# Minibinder design against an acetyltransferase

Target acetyltransferase: MGGITMTAVVSNRDKINFHEVADHYHSNKIIFGIKFLKNWALERLASCAPVPSWRAKLHKMRGVNIGENVYIGYDVIFDRIHPEMITVGDYAEIGDRCILSAHSRGSLTTRQAYPRSIAPIKIGRGVSVNPGCIITQGVEIGDNSIIGVGSVVSRNISPNSLALGYPAKVIKKLDGVGELQT

Starting minibinder: DLEAALVFFQSIGYDITLEADRPVTDADRAELFDEVLEAVDYGDPIVELDGIRINLEFNPDNQ

This is the structural model for those sequences.
């Protein structure tokens, strides 16, 4: 028997003694531990690597869905727990110190009123997210839009738009965008 | 891979117990895995899901 299933020990006040099952999970705990530490190390390295293509590659290795020709600045936080929920389209630019959090929740005393929420973030093709922005779970930013410095984006942004503020709102539609400028 | 995560965190100093008032399904295990990772990241001592409770208290004396 390779292990103990959690469903096999259920009853009121039943407990599983993990010291007794540790030998069955020895290889699994080592594999998990390596992945856990690797994820931490990749996140640390990606935040500060000096070459832009290295930062983008390191974030991609951690699980962020990053397209081609993407710029990612210094100290950008892609959700530390759910990086795979974030997609960044081709030619997008994410400025320094942006936070993209695909989850939110209340504290232990407020969780009834603000339960855990996980929802994907999608940054469209050619989007510019200027430095210091916060993008919350479930937000889609349409292609070729520009998000002003220090904005908090809590709602979807239509394509070809300049948006800024706290909360970010579209203030202008952009003309002549979308074509690659070589 | 809830069980591997719980055994790993226990090995680095967490006191871990699981109490359940009902059978723990595979769907529960997947959700609890995500919640345990979040709880460890935030330092939360407890994860609860519909009659399932996991204690995740870090105890430096376990080192």

All structures and effects on binding described here come from computation rather than experiment.

## Y42D

Replacing Y42, in the binder's second helix, with aspartate increases predicted affinity. The tyrosine hydrogen-bonds to target H103 and lies against R105, whereas the aspartate only grazes R105. Elsewhere, binder E31 gains a salt bridge with target R116, and binder L37 and E38 reach target I81 and H82. A small acidic side chain may suit this arginine-rich area and let the helix settle closer. Y42D is carried forward.

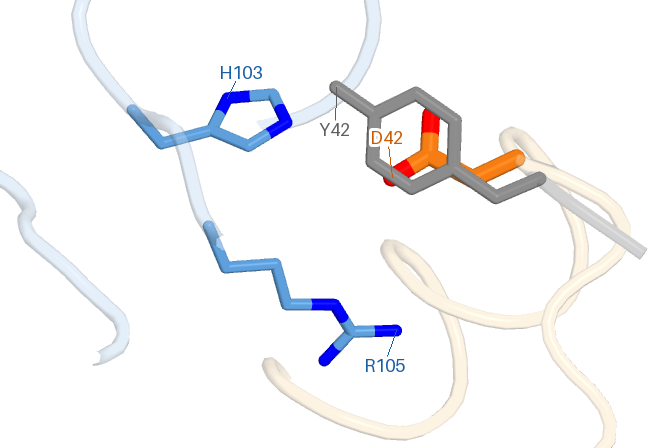
Y42D beside target H103 and R105, with the old side chain in gray, the new one in orange and target residues in blue. These views use one predicted model apiece and draw its polar contacts as dashes; only those that persist from model to model count as bonds in the text.

## A5M and Q10E

Together, these replacements in the first helix leave predicted binding about the same. M5 touches target F32 as the alanine does, and E10 keeps the glutamine's contact with target F18 and hydrogen bond to H19. Neither finds a new partner, and the pair is not kept.

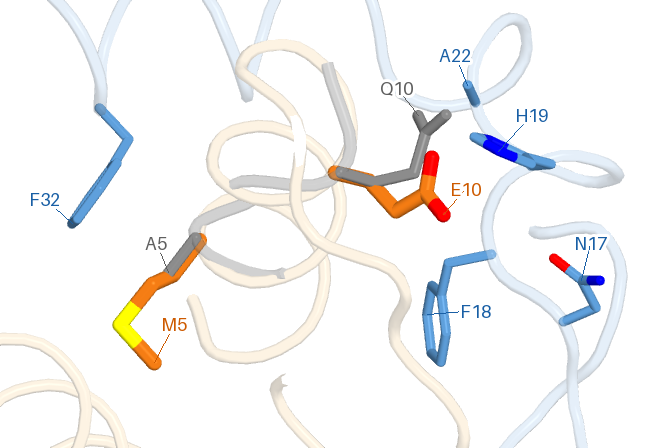
A5M and Q10E with target F18, H19, A22 and F32.

## N62T

N62T, in the binder's C-terminal tail, has no appreciable effect on predicted affinity. The asparagine merely brushes target H19, and the threonine makes no lasting contact, suggesting that this position contributes little. N62 stays.

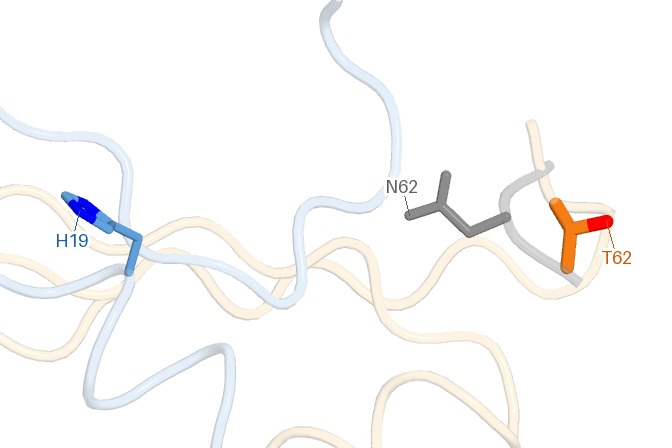
N62T near target H19.

## L18E and E31R

This candidate is predicted to bind about as well as the best design so far. In the binder's first strand, L18 contacts target M6 and forms a backbone hydrogen bond with target I16. E18 instead lies against target I16 and F18 and hydrogen-bonds to H19. In the second helix, E31R turns a salt bridge with target R116 into a close meeting of positive charges. The binder shifts and makes new contacts, which may offset the losses. Neither replacement is retained.

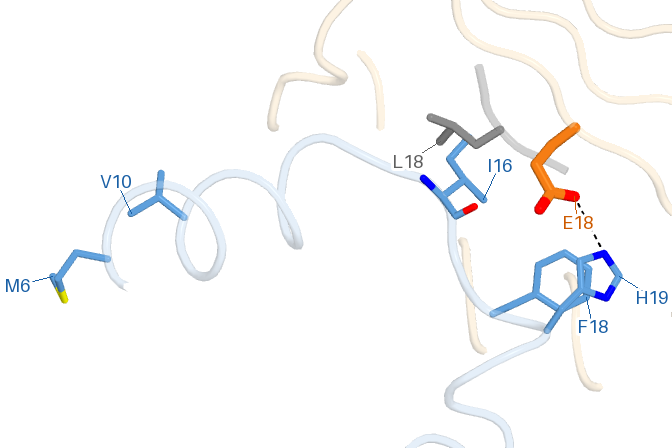
L18E with target M6, I16, F18 and H19.

## E19S and L37I

The combination of E19S and L37I is predicted to weaken binding. Serine in the first strand gives up the glutamate's salt bridge with target K15, while isoleucine in the second helix keeps the leucine's partners, target F32 and I81. Binder I46 also loses its backbone hydrogen bond to target R111. The lost polar contacts are a plausible cause, though the effects of the two replacements cannot be separated. Both are dropped.

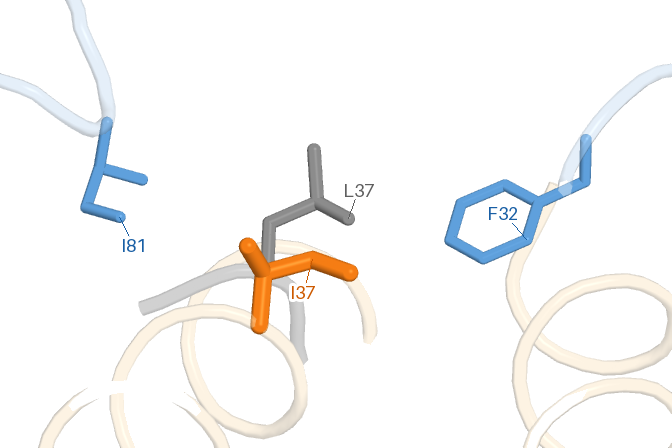
L37I beside target F32 and I81.

## E3M and I16L

Predicted affinity holds steady with E3M and I16L. In the first helix, methionine keeps the glutamate's contact with target Y25 and trades M6 for F18. In the first strand, leucine loses the isoleucine's backbone hydrogen bond and most of its contact with target F18. One hydrophobic contact may be compensating for the other. The best design so far stands.

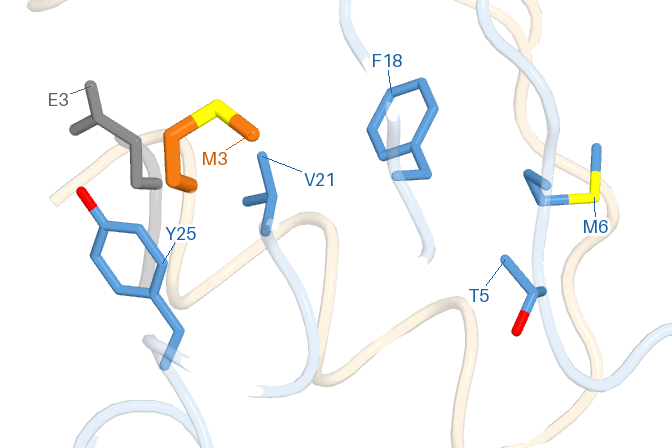
E3M with target M6, F18, V21 and Y25.

## A5V and L18P

With A5V and L18P, predicted affinity decreases sharply. Beforehand, binder A5 touches target F32, and L18 pairs its backbone with target I16. Afterwards, the binder cannot be placed reliably, so there are no new contacts to compare. Proline is the likelier cause, since it lacks a backbone NH and distorts strands in a way the earlier glutamate would not. A branched valine in the helix could also contribute. The pair is discarded.

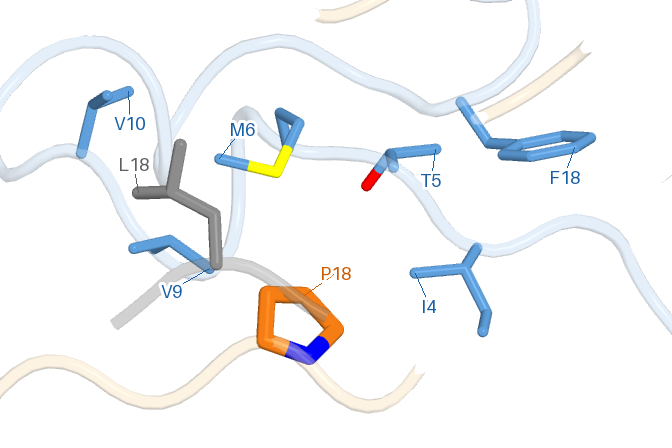
L18P with target M6, V9, V10 and F18.

## S11E

S11E, in the first helix, makes no real difference to predicted binding. The serine only just reaches target K29, while the glutamate lies along it and forms a salt bridge. Such a bridge may gain little if water already solvates both charges well. S11 remains.

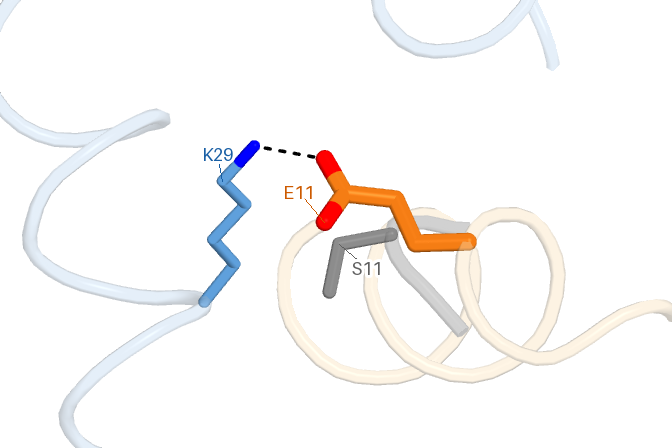
S11E next to target K29.

## Q10L

The Q10L candidate matches the best design so far in predicted affinity. Leucine keeps the contacts with target F18 and H19 but cannot make the glutamine's hydrogen bond to H19. Hydrophobic contact may make up for it, and the replacement is not adopted.

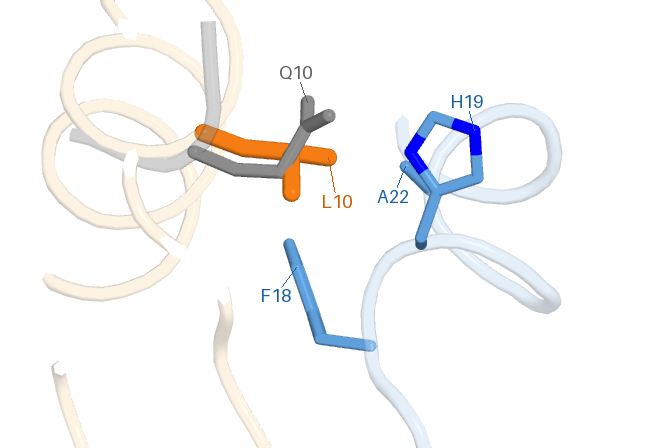
Q10L with target F18, H19 and A22.

## Q10M

Methionine at the same position also leaves predicted binding unchanged. It touches target F18 but loses both the contact and the hydrogen bond with H19, again suggesting that the glutamine's bond is dispensable. This replacement is set aside too.

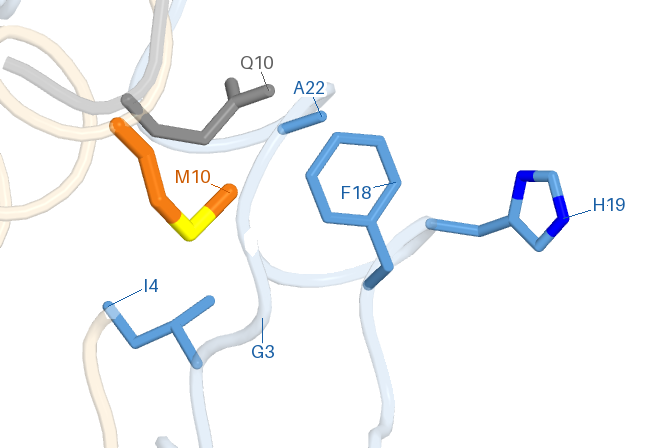
Q10M with target F18, H19 and A22.

## Q10E

On its own, Q10E is predicted to strengthen binding. Glutamate keeps the hydrogen bond to target H19 but no longer rests against F18, and the binder shifts. Binder D1 gains a hydrogen bond to target S27, and binder E3 moves from target Y25 to V21 and A22.

Because glutamine, leucine and methionine perform alike here, the benefit may come from the negative charge and the accompanying shift. The earlier pairing with A5M showed no gain, so that methionine may have masked it. Q10E joins Y42D.

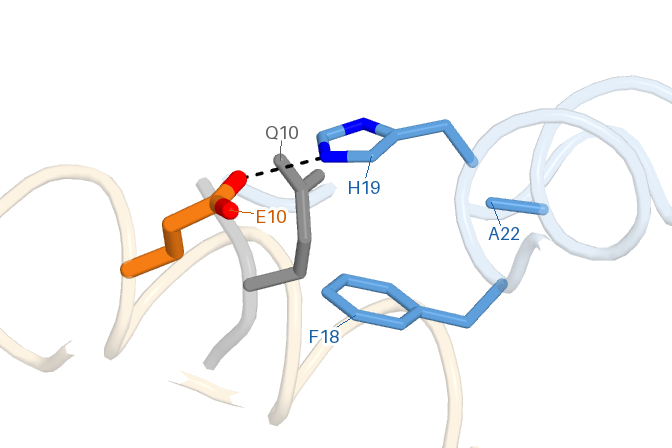
Q10E with target F18, H19 and A22.

## V7L and E35M

Adding V7L and E35M gives a candidate that is predicted to bind better. In the first helix, leucine retains the valine's contacts with target F18, H19 and K29 and extends to A22, plausibly filling the space more fully. In the second helix, methionine lies against target R116 as the glutamate does, and may suit the arginine's hydrocarbon stem. Binder D42 also gains a salt bridge with target R105. Neither replacement can be credited alone, and both are carried forward.

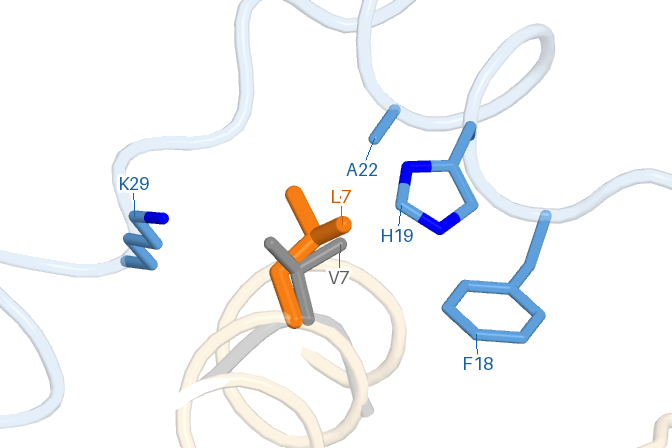
V7L with target F18, H19, A22 and K29.

## A4H and F33L

A large decrease in predicted affinity follows A4H and F33L. In the first helix, the small A4 sits lightly against target S27, N28, K29 and F32, whereas histidine presses on N28. In the second helix, leucine loses most of the phenylalanine's contact with target F32. The hydrogen bond from binder D1 to target S27 also disappears. Crowding at position 4, loss of aromatic contact at position 33, or both could be responsible. A4 and F33 stay.

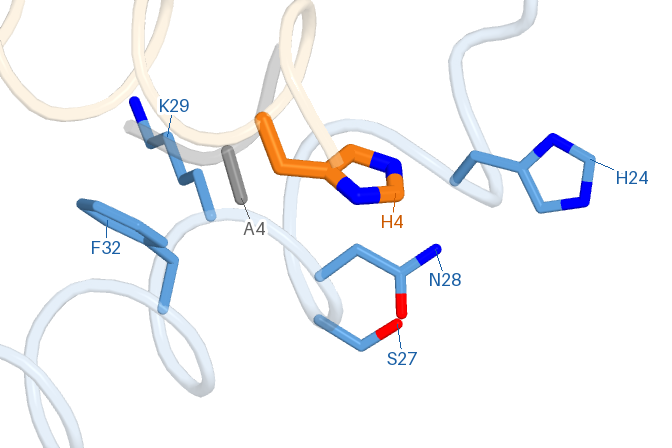
A4H with target S27, N28, K29 and F32.

## E48L

Predicted binding is essentially unaffected by E48L, in the second strand. The glutamate has no stable partner on the target, and leucine only skims target R13. The position seems too peripheral for a hydrophobic side chain to help, so E48 is kept.

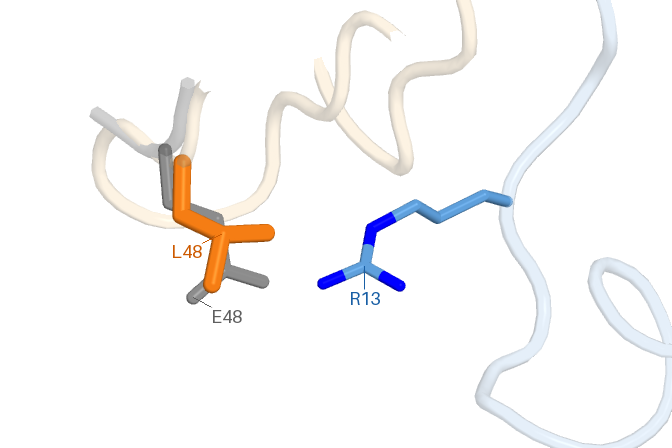
E48L near target R13.

## E3Y and M35I

E3Y with M35I neither increases nor decreases predicted affinity appreciably. Tyrosine adds target F18 and Y25 to the glutamate's contacts with V21 and A22, while isoleucine takes over the methionine's contact with target R116. The contacts do not explain why the broader aromatic surface brings no gain. The pair is left out.

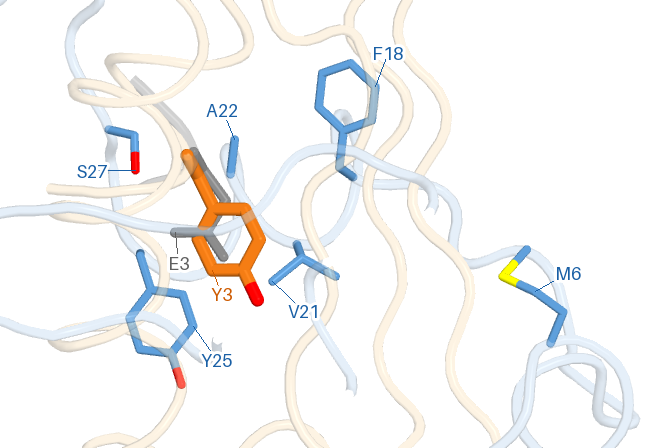
E3Y with target F18, V21, A22 and Y25.

## E19M and I46V

These two strand replacements yield much the same predicted affinity. In the best design so far, binder E19 only brushes target D14, K15 and I16, so methionine has no salt bridge to lose, and it reaches target R13. V46 keeps the isoleucine's contact with target L108 but loses the backbone hydrogen bond to R111. Neither is carried forward.

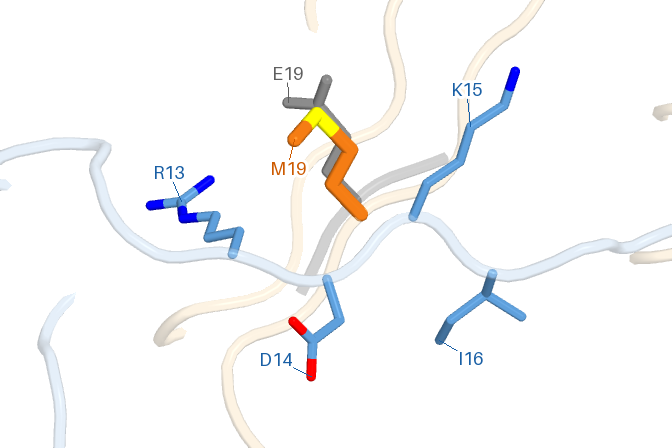
E19M with target R13, D14, K15 and I16.

## I16V

Shortening binder I16 to valine leaves predicted binding level. Both branched side chains lie against target F18, so the extra methyl group appears unimportant. I16 stays.

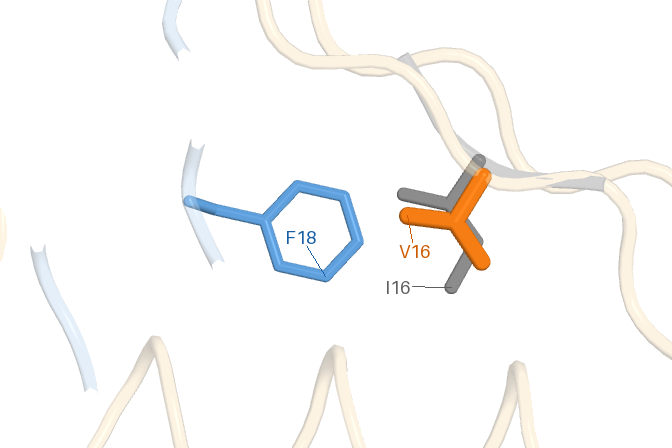
I16V beside target F18.

## Final design

The best design overall carries V7L, Q10E, E35M and Y42D. It is predicted to bind far better than the starting minibinder, and its interface is modelled with confidence.

Final sequence: DLEAALLFFESIGYDITLEADRPVTDADRAELFDMVLEAVDDGDPIVELDGIRINLEFNPDNQ

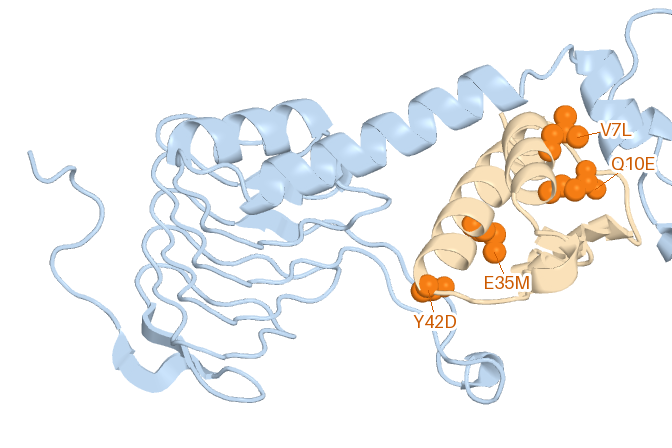
The final complex, with the target in pale blue, the binder in pale orange and the side chains that differ from the start as orange spheres.

## What this target wants from a binder

The predictions favor a hydrophobic center. Binder A5, F8, F9, F33 and L37 surround target F32, with F8 and F9 also reaching F36, while binder L6, L7, I16 and L18 cover target F18. Position 10 does best as glutamate, next to target H19.

The target's arginines call for acidic partners: binder E31 and E38 for R116, D41 for R80, D42 for R105, and D44 for R105 and R111. Position 35 accepts a hydrophobic side chain. The first strand should stay able to pair its backbone with target D14 and I16, through binder A20 and L18.

The combinations to avoid are A5V with L18P, A4H with F33L and, less severely, E19S with L37I. They suggest keeping proline out of the strand, position 4 small and position 33 aromatic, although none of these effects is isolated. Extra contacts at positions 3, 11 and 48 bring no predicted gain in the candidates tried.